Target, a bacterial gamma-glutamylcyclotransferase: MKHPKVWTFFYGSYINLNVLHQVDLVPEHYEVARLNGFDIQIRPLANLVRSDQHCVYGIVATATHDELKRLYAHAEHVLGGVYLPEAVLTVTPDRAIRPALCYISPSMNTKPAANDYIDRIVGPARKFGFPTWYIDRLERFRP

Starting antibody Fv, with the heavy and light chains each numbered sequentially: VH: EVQLVQSGPELKKPGASVKVSCKASGYTFTDYTMNWVRQAPGQGLEWMGWIDADTGEPTYADDFKGRFVFSLDTSVSTAYLQISSLKAEDTAVYYCERLGHSSNWGQGTLVTVSS VL: DIQVTQSPSSLSASVGDRVTITCITSTDIGRSLNWYQQKPGKVPKLLISGGNKLQPGVPSRFSGSGSGTDFTLTISSLQPEDVATYYCLQLGLEGSTFGQGTKVEIK

Here is the predicted structure of the unmutated complex.
């Protein structure tokens, strides 16, 4: 029996579909998306803060609650980041609003990101055709 | 029933301006983006850009930055395309399209630019 | 701007033939691609949204497939009323791009 799937907005290293496949998360559907009213921070891991003046690019993909639980438990134990789901409204290429879960860390000790971690975000961002100005913003988080 | 009704054909001289209207009905106007599409005689479809009906923010394709201006009057659920400094190569049919889960097109407005 | 390459530019086929039209995009767009039909003298009509979602009232002989960068429109058995020009439209967050079009004729 299939478990229910939800739309989830990924904005960090999980925008890489190959990384999702490695944890046995194979989205039935995915597309690029933009999240307005948030700004990306990568210190040391990708996270979001509310900001009326910014937006975040990522992908929305379908996942079961079990898949998401595994993915973010791994982030907690291996990367040291605690991420909790919030409901957000994303904009999809057909200009529709797509409600999604978005995992955001309520607190994170600020320190520089690793260069290879930034590479793991920038590479897929280029593959998905995110705007050059946004990729330049991601690059500014390099130590 | 969604309808997009465009203004009638225009015959203009080079250097003049034209304003094409697209009146929407049958849906909540501010919930959707309005697209503008050009088709020169015998040619394919060209996406010109869109305007966000909620915010009034336009986005233009590279080839349409400059003389082409999108605008709205939300009080009458109408989108406008204005073309200034008309050139002969602006001769085309101009369509408005509301795109979402479905697609609705205006009937097209022929603009002819001829000396 | 995202580039879209549509092929062929034209084709001629017999009634009953299987027809395929291809669009290739420069970036991975998931399934954010629409297919339109424009019959001579008419306004365009959406056939397929989201890569493979057949619009209401469109005959089941039309289908769309593909995701990522490679997309195909298939007409399983060409009919006389399918004489038209077909366009793909790549949907993007910062704008959209039509393919060049494919004119389909009956032999």
């Amino acid at each position: 029996m299939k478990h229910p799937k939800v739309w989830t907005f990924f904005y960090g290293s999980y925008i890489n579909l190959n990384v999702l496949h490695q944890v046995d998360l194979v989205p039935e559907h995915y597309e690029v998306a933009r999240l307005n009213g948030f700004d990306i921070q990568i210190r040391p891991l990708a996270n979001l803060v509310r900001s009326d003046q910014h937006c975040v690019y990522g992908i929305v993909a379908t996942a079961t609650h079990d898949e998401l639980k595994r993915l973010y438990a791994h982030a907690e134990h291996v990367l040291g980041g605690v991420y909790l789901p919030e409901a957000v409204l994303t904009v999809t290429p057909d200009r529709a609003i797509r409600p999604a879960l978005c995992y955001i860390s309520p607190s994170m000790n600020t320190k520089p990101a690793a260069n290879d971690y930034i590479d793991r975000i920038v590479g897929p961002a280029r593959k998905f055709g995110f705007p050059t100005w946004y990729i330049d913003r991601l690059e500014r988080f390099r130590p | 029933e969604v309808q997009l009704v465009q203004s009638g054909p225009e015959l203009k001289k080079p250097g003049a301006s034209v304003k094409v209207s697209c009146k929407a009905s049958g849906y909540t106007f501010t919930d959707y983006t309005m697209n503008w599409v050009r088709q020169a005689p015998g040619q394919g479809l060209e996406w010109m850009g869109w305007i966000d009906a909620d915010t009034g923010e336009p986005t233009y394709a590279d080839d349409f930055k400059g003389r082409f201006v999108f605008s709205l009057d939300t009080s009458v659920s109408t989108a406008y395309l204005q073309i200034s400094s008309l050139k002969a190569e602006d001769t085309a049919v101009y369509y408005c399209e509301r795109l979402g889960h479905s697609s609705n097109w205006g009937q097209g407005t022929l603009v002819t630019v001829s000396s | 701007d995202i580039q879209v390459t549509q092929s062929p530019s034209s084709l001629s086929a017999s009634v009953g033939d299987r027809v395929t039209i291809t669009c290739i995009t420069s970036t991975d767009i998931g399934r954010s691609l629409n297919w339109y039909q424009q019959k001579p003298g008419k306004v365009p009509k959406l056939l397929i949204s989201g890569g493979n979602k057949l619009q209401p009232g469109v005959p089941s002989r039309f289908s769309g497939s593909g995701s990522g960068t490679d997309f195909t429109l298939t007409i399983s058995s060409l009919q006389p009323e399918d004489v038209a020009t077909y366009y793909c439209l790549q949907l993007g967050l910062e704008g959209s791009t039509f393919g060049q079009g494919t004119k389909v004729e009956i032999k």

Every structure and outcome described here was predicted by computation, and none was measured.

## Mutant 1: light 30

With light G30→S, predicted binding to the target dropped. In the starting design, this CDR-L1 glycine only grazed Y30, a strand residue of the target. Serine adds a small polar side chain, but the mutant could not be placed on the target with confidence, and the glycine's faint contact did not explain why. The starting design remained the incumbent, the best design so far.

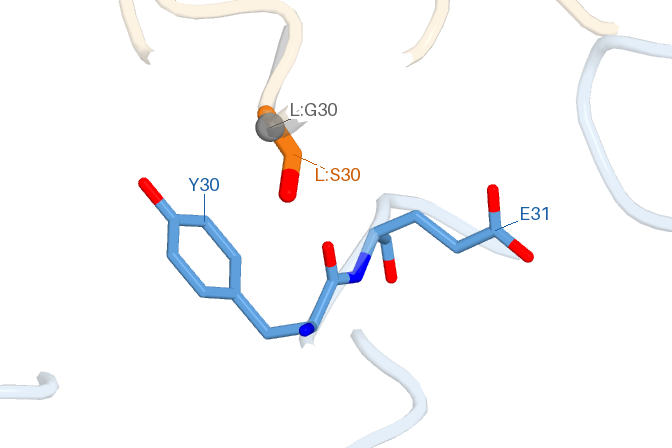
Light G30→S overlaid on the starting pose near target Y30 and E31, with the old side chain gray, the new one orange and target residues blue. Throughout, dashed lines are the polar contacts of just the one model drawn; the text counts only contacts that most of the models share.

## Mutant 2: heavy 50 and light 93

Grafting heavy W50→Y/light L93→N onto the incumbent loosened its modelled grip on the target. Heavy W50, in CDR-H2, had rested against target R95. Light L93, in CDR-L3, had nestled among target V32, A33, R34, Y57, T92 and P93, with a backbone hydrogen bond to R95.

No reliable pose emerged for the mutant. Tyrosine offers a smaller ring than tryptophan, and asparagine puts a polar amide where leucine supplied a hydrophobic surface. Either could have done the damage, and neither was kept.

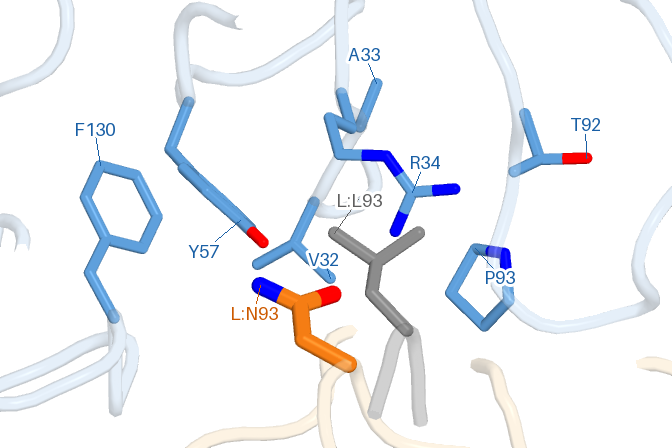
Light L93→N overlaid on the starting pose among target V32, A33, R34, Y57, T92, P93 and F130.

## Mutant 3: light 28 and 93

Light D28→L/L93→V was a probable impairment in the prediction. Light D28, in CDR-L1, had hydrogen-bonded to target Y30 and lain against Y30, K127 and F128, while its backbone bonded to that of K127. At light 93, valine kept the hydrophobic character of leucine but was shorter and branched closer to the backbone, so it may have filled the site poorly. The mutant's pose was uncertain, and this pair alone could not show which mutation was responsible. The incumbent stood.

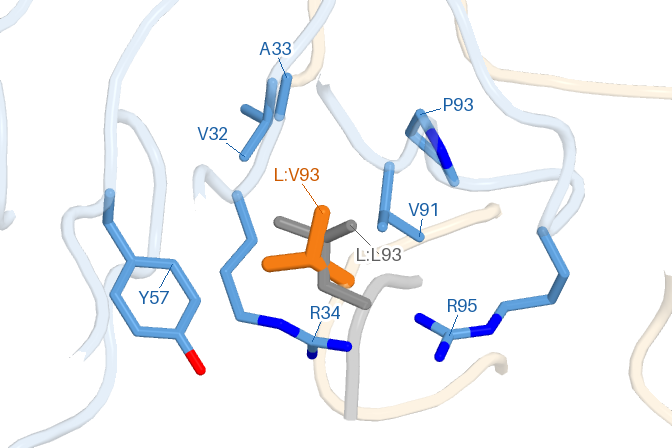
Light L93→V with target V32, A33, R34, Y57, V91, P93 and R95.

## Mutant 4: light 92

Computed binding fell with light G92→I. This CDR-L3 glycine made only glancing contact with P93, in a target loop, but it sat between light L91 and L93, both of which leaned on that proline. The isoleucine mutant had no dependable pose and was discarded. Glycine takes little room and allows backbone angles that a branched residue resists, so isoleucine may have disturbed the placement of its neighbors.

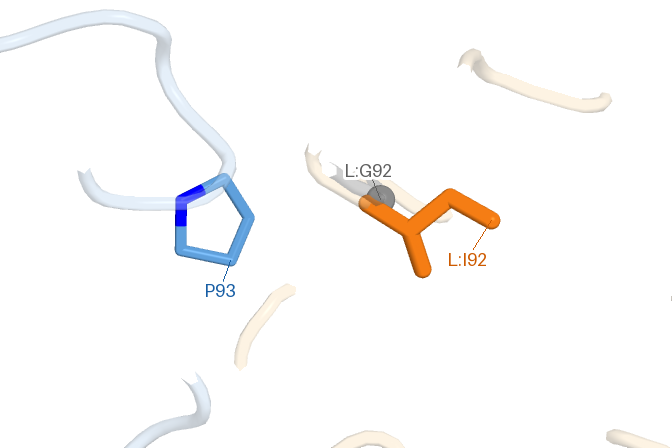
Light G92→I overlaid on the starting pose beside target P93.

## Mutant 5: heavy 50

Introducing heavy W50→M weakened the incumbent's predicted hold on the target. The contact between tryptophan and target R95 gave way to a complex that could not be modelled with confidence. A broad aromatic face suits the flat, positively charged end of an arginine, and flexible methionine is probably a poor substitute. Tyrosine's smaller ring might have fallen short in mutant 2 as well, although it was not tested alone. W50 stayed.

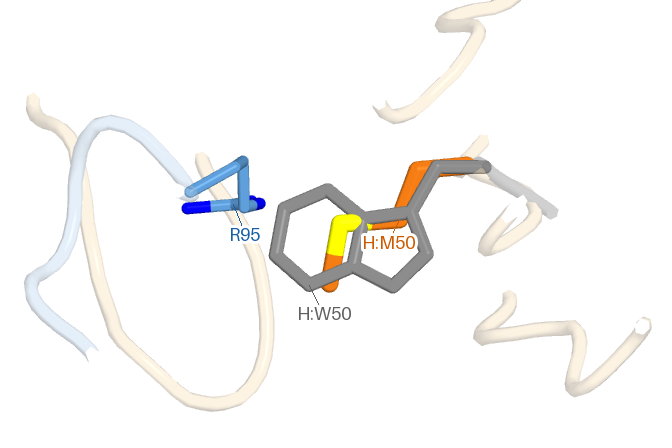
Heavy W50→M beside target R95.

## Mutant 6: light 28

For light D28→F, the computed verdict was a probable impairment. Aspartate had fitted beside target Y30 and the helical residues K127 and F128, whereas the phenylalanine mutant found no convincing placement. A large, rigid ring may have been hard to accommodate where the two backbones came close enough to hydrogen-bond. The starting design was still the incumbent.

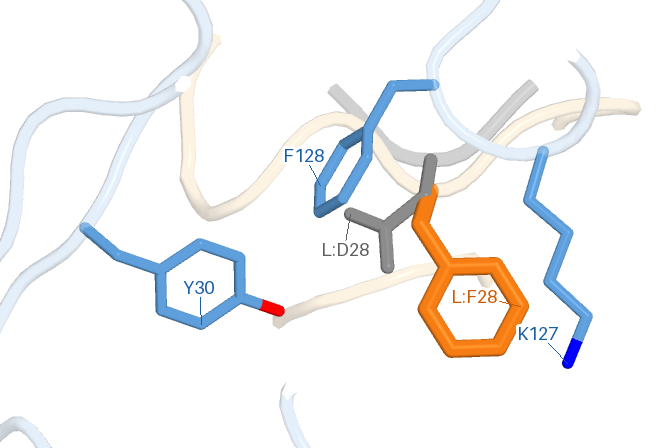
Light D28→F with target Y30, K127 and F128.

## Mutant 7: light 28

Given light D28→L alone, predicted binding rose. Leucine gave up the aspartate's hydrogen bond and packing with target Y30, but it kept the backbone bond to K127 and still lay against K127 and F128. A phenyl ring and the hydrocarbon stem of a lysine plausibly make better neighbors for leucine than for a charged group that is costly to remove from water.

This mutant became the incumbent. It also suggested that phenylalanine's problem had been size or shape, and it pointed to light L93→V as the harmful half of mutant 3.

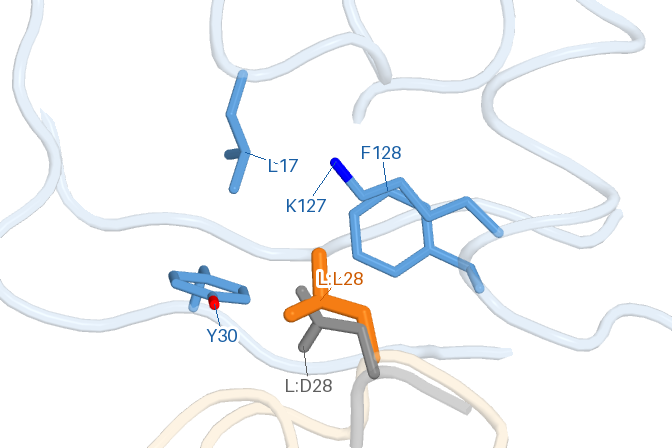
Light D28→L with target L17, Y30, K127 and F128.

## Mutant 8: light 27 and 30

Adding light T27→N/G30→S to the incumbent improved its modelled grip. In CDR-L1, light T27 had rested on target F128 and G129. Asparagine kept the F128 contact and hydrogen-bonded to that residue's backbone. Light S30 bonded to the backbone of target Y30 and settled against Y30 and E31, where glycine had hardly made contact. Elsewhere, light E94 lost its contact with target P131.

Both new side chains thus found polar partners in the target's main chain, and both were carried forward. The same serine had fared worse in mutant 1, so its value may depend on light L28 or N27, or the asparagine may have supplied the gain.

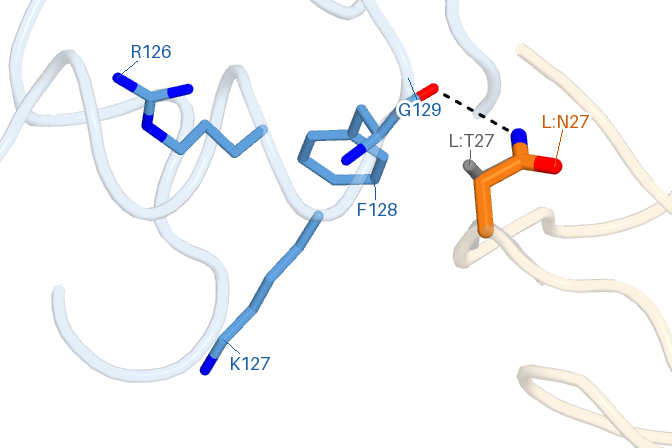
Light T27→N with target R126, K127, F128 and G129.

## Mutant 9: light 30

Light S30→N came out as a probable setback for predicted binding. Asparagine preserved the hydrogen bond to the backbone of target Y30 and the packing against that residue, but lost the contact with E31. In this version of the loop, the compact serine seemed to fit the target strand more closely, and it was retained. Keeping a hydrogen bond was not enough to make two polar residues interchangeable.

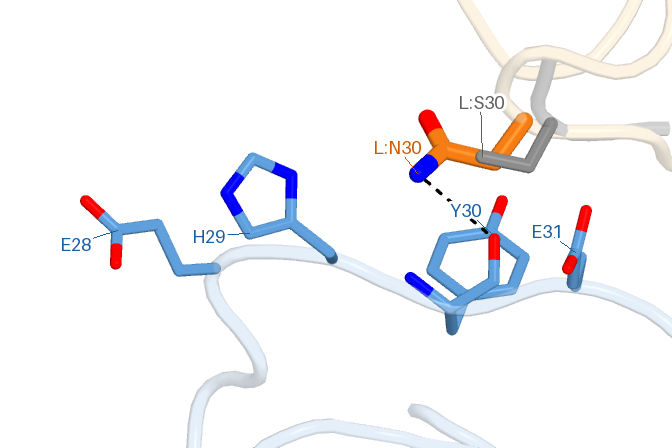
Light S30→N with target E28, H29, Y30 and E31.

## Mutant 10: light 92 and 93

Predicted binding dropped sharply with light G92→L/L93→F. In the incumbent, light G92 brushed target P93 and R95. Light L93 sat among target V32, A33, Y57, T92 and P93 and made backbone hydrogen bonds with R34 and R95.

Enlarging both residues left no trustworthy pose. Crowding at the tip of CDR-L3 was a plausible cause, consistent with the isoleucine result at light 92, though the blame could not be divided. Both mutations were dropped.

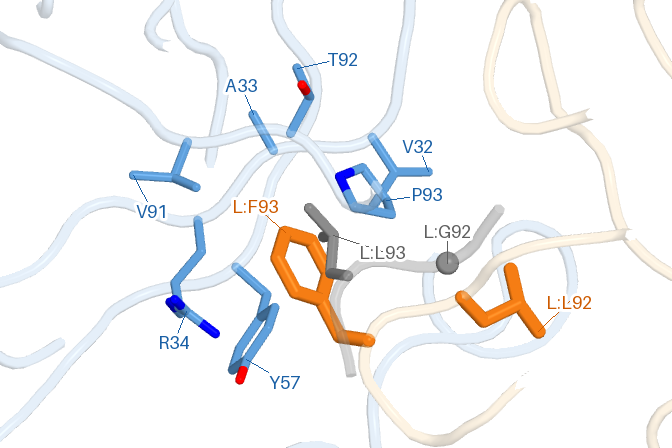
Light G92→L/L93→F with target V32, A33, R34, Y57, V91, T92 and P93.

## Mutant 11: heavy 52

Grafting heavy D52→E onto the incumbent tightened its computed grip. The CDR-H2 aspartate had made no lasting contact with the target, whereas glutamate formed a salt bridge with target R95. The charge was the same, so the extra methylene probably supplied the reach needed to pair with the arginine. This mutant became the incumbent.

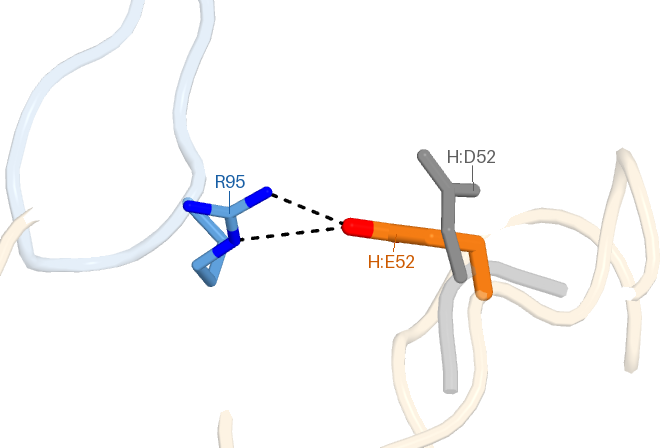
Heavy D52→E beside target R95.

## Mutant 12: heavy 100 and light 31

Heavy G100→L/light R31→K was a probable wash in the prediction. Heavy G100, in CDR-H3, had no consistent target contact, and leucine just reached target D94. In CDR-L1, light R31 had hydrogen-bonded to target H29, while lysine lost that bond and only skimmed E31. Light S30 also lost its packing against target E31. A small gain may have offset these losses, or none of the changes may have mattered much. The incumbent was unchanged.

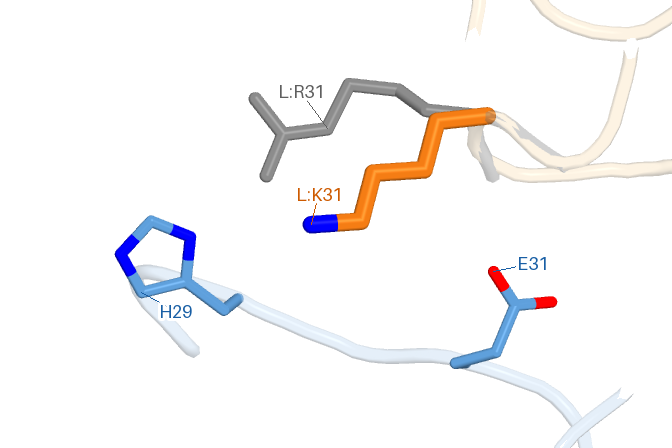
Light R31→K with target H29 and E31.

## Mutant 13: heavy 33 and light 32

With heavy T33→R/light S32→G, modelled binding fell steeply. Heavy T33, in CDR-H1, had been in faint contact with target R95. Light S32, in CDR-L1, had hydrogen-bonded to target E31 and rested against P93.

The mutant could not be positioned reliably. Arginine would bring bulk and a like charge close to target R95, while glycine removed the hydroxyl suited to bonding with E31. Either could account for the result, and neither was kept.

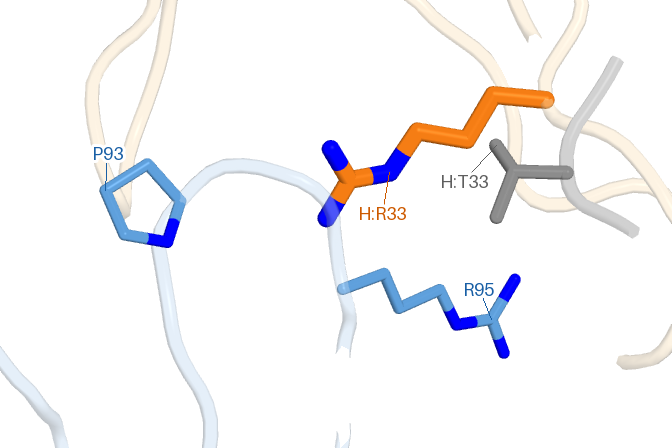
Heavy T33→R with target P93 and R95.

## Mutant 14: heavy 100 and light 51

Building heavy G100→L/light G51→A into the incumbent strengthened its predicted hold. Heavy L100 again made marginal contact with target D94, which glycine had not. Light 51, in CDR-L2, had no sustained contact with the target as either glycine or alanine.

These contacts did little to explain the gain. Replacing glycines can stiffen loops, but that remained conjecture, and neither mutation was tested alone. Both were carried into the new incumbent.

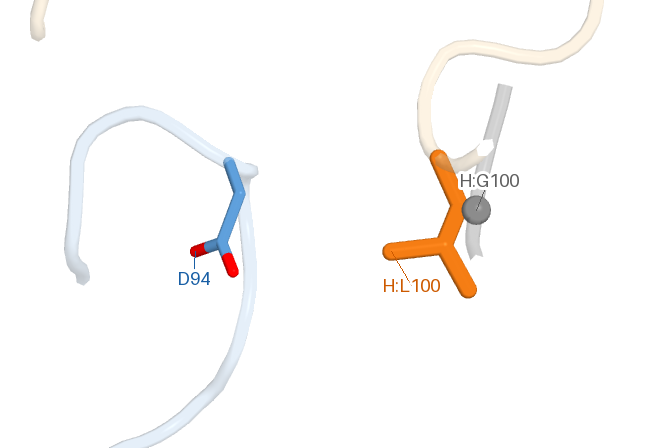
Heavy G100→L beside target D94.

## Mutant 15: heavy 52 and 99

The prediction for heavy E52→D/L99→W was a probable impairment, and a large one. Returning to aspartate reduced the salt bridge with target R95 to a fleeting contact. Heavy L99, in CDR-H3, had pressed against the same arginine, but tryptophan only grazed D94. Light S32 also lost its hydrogen bond to target E31.

The reversal at heavy 52 undid the gain of mutant 11 and probably explained part of the fall. The bulky tryptophan may have added to it by shifting the interface. The incumbent stood.

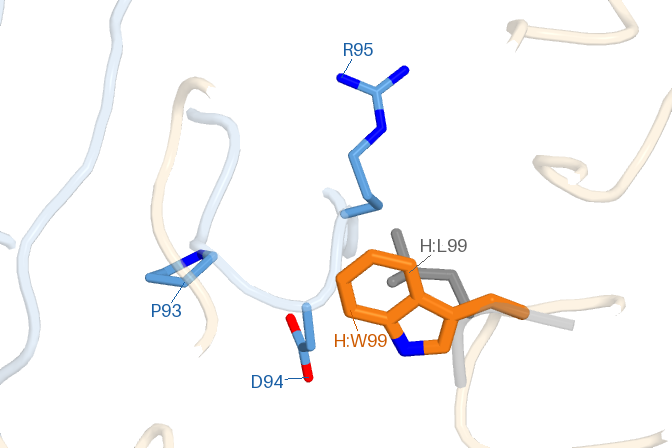
Heavy L99→W with target P93, D94 and R95.

## Mutant 16: heavy 99 and light 31

Computed binding declined with heavy L99→V/light R31→Y. Valine only brushed target D94 and R95, where leucine had sat firmly against R95. Light R31 by then made just a faint contact with target E31, and tyrosine made no persistent contact at all. The shorter reach of valine was a plausible cause, but so was the loss of a positive charge near the target's glutamate. Neither mutation was adopted.

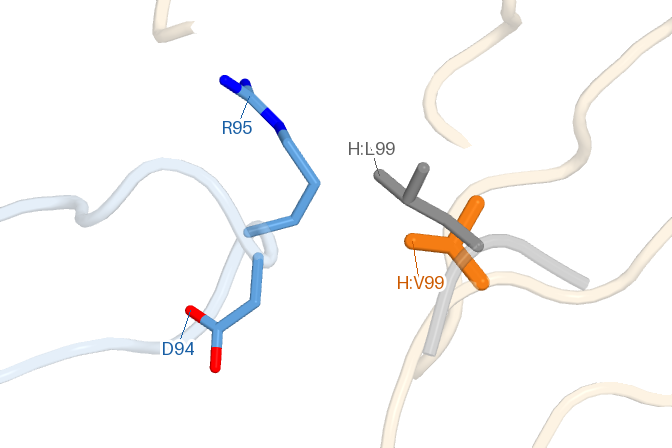
Heavy L99→V with target D94 and R95.

## The final design

Mutant 14 was the overall best, carrying heavy D52→E/G100→L and light T27→N/D28→L/G30→S/G51→A. Its predicted binding was far better than that of the starting design, and its interface was modelled with confidence.

Final sequence: VH: EVQLVQSGPELKKPGASVKVSCKASGYTFTDYTMNWVRQAPGQGLEWMGWIEADTGEPTYADDFKGRFVFSLDTSVSTAYLQISSLKAEDTAVYYCERLLHSSNWGQGTLVTVSS VL: DIQVTQSPSSLSASVGDRVTITCITSNLISRSLNWYQQKPGKVPKLLISGANKLQPGVPSRFSGSGSGTDFTLTISSLQPEDVATYYCLQLGLEGSTFGQGTKVEIK

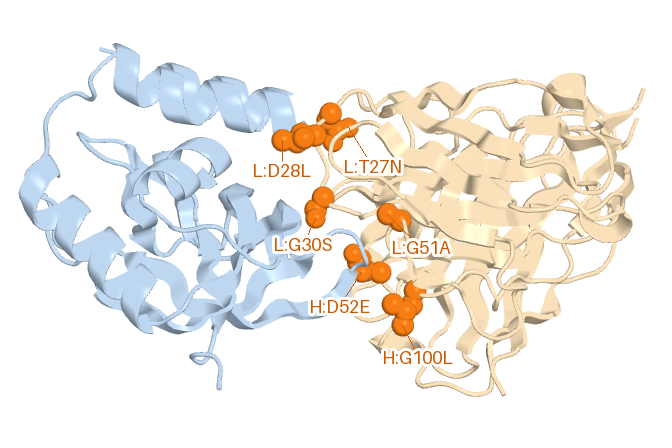
The whole final complex, with the target pale blue, the binder pale orange and the side chains that differ from the start shown as orange spheres.

## What this target wants

The predictions favored a CDR-L3 that kept light L93 among target V32, A33, Y57, T92 and P93, with backbone hydrogen bonds to R34 and R95. Every mutant that replaced this leucine fared worse, although each carried another mutation. Around it, light L91 rested on target P93, light 92 did best as glycine, and the acidic light E94 formed a salt bridge with target R34 and a hydrogen bond to Y57.

In CDR-L1, they favored a medium-sized aliphatic residue at light 28 against target K127 and F128, with compact polar residues on either side. Light N27 and S30, gained together, bonded to the backbones of target F128 and Y30, and light S32 bonded to target E31.

On the heavy chain, they favored surrounding target R95 with a broad aromatic ring at heavy 50, an acid as long as glutamate at heavy 52, and leucine at heavy 99. Heavy L100 and light A51 helped as a pair, for no clear structural reason.

The predictions argued against phenylalanine at light 28, asparagine at light 30, bulk at light 92, methionine at heavy 50 and aspartate at heavy 52. Less certainly, because the evidence came from paired mutations, they also disfavored resizing light L93 or heavy L99, removing the light S32 hydroxyl, and placing a positive charge beside target R95.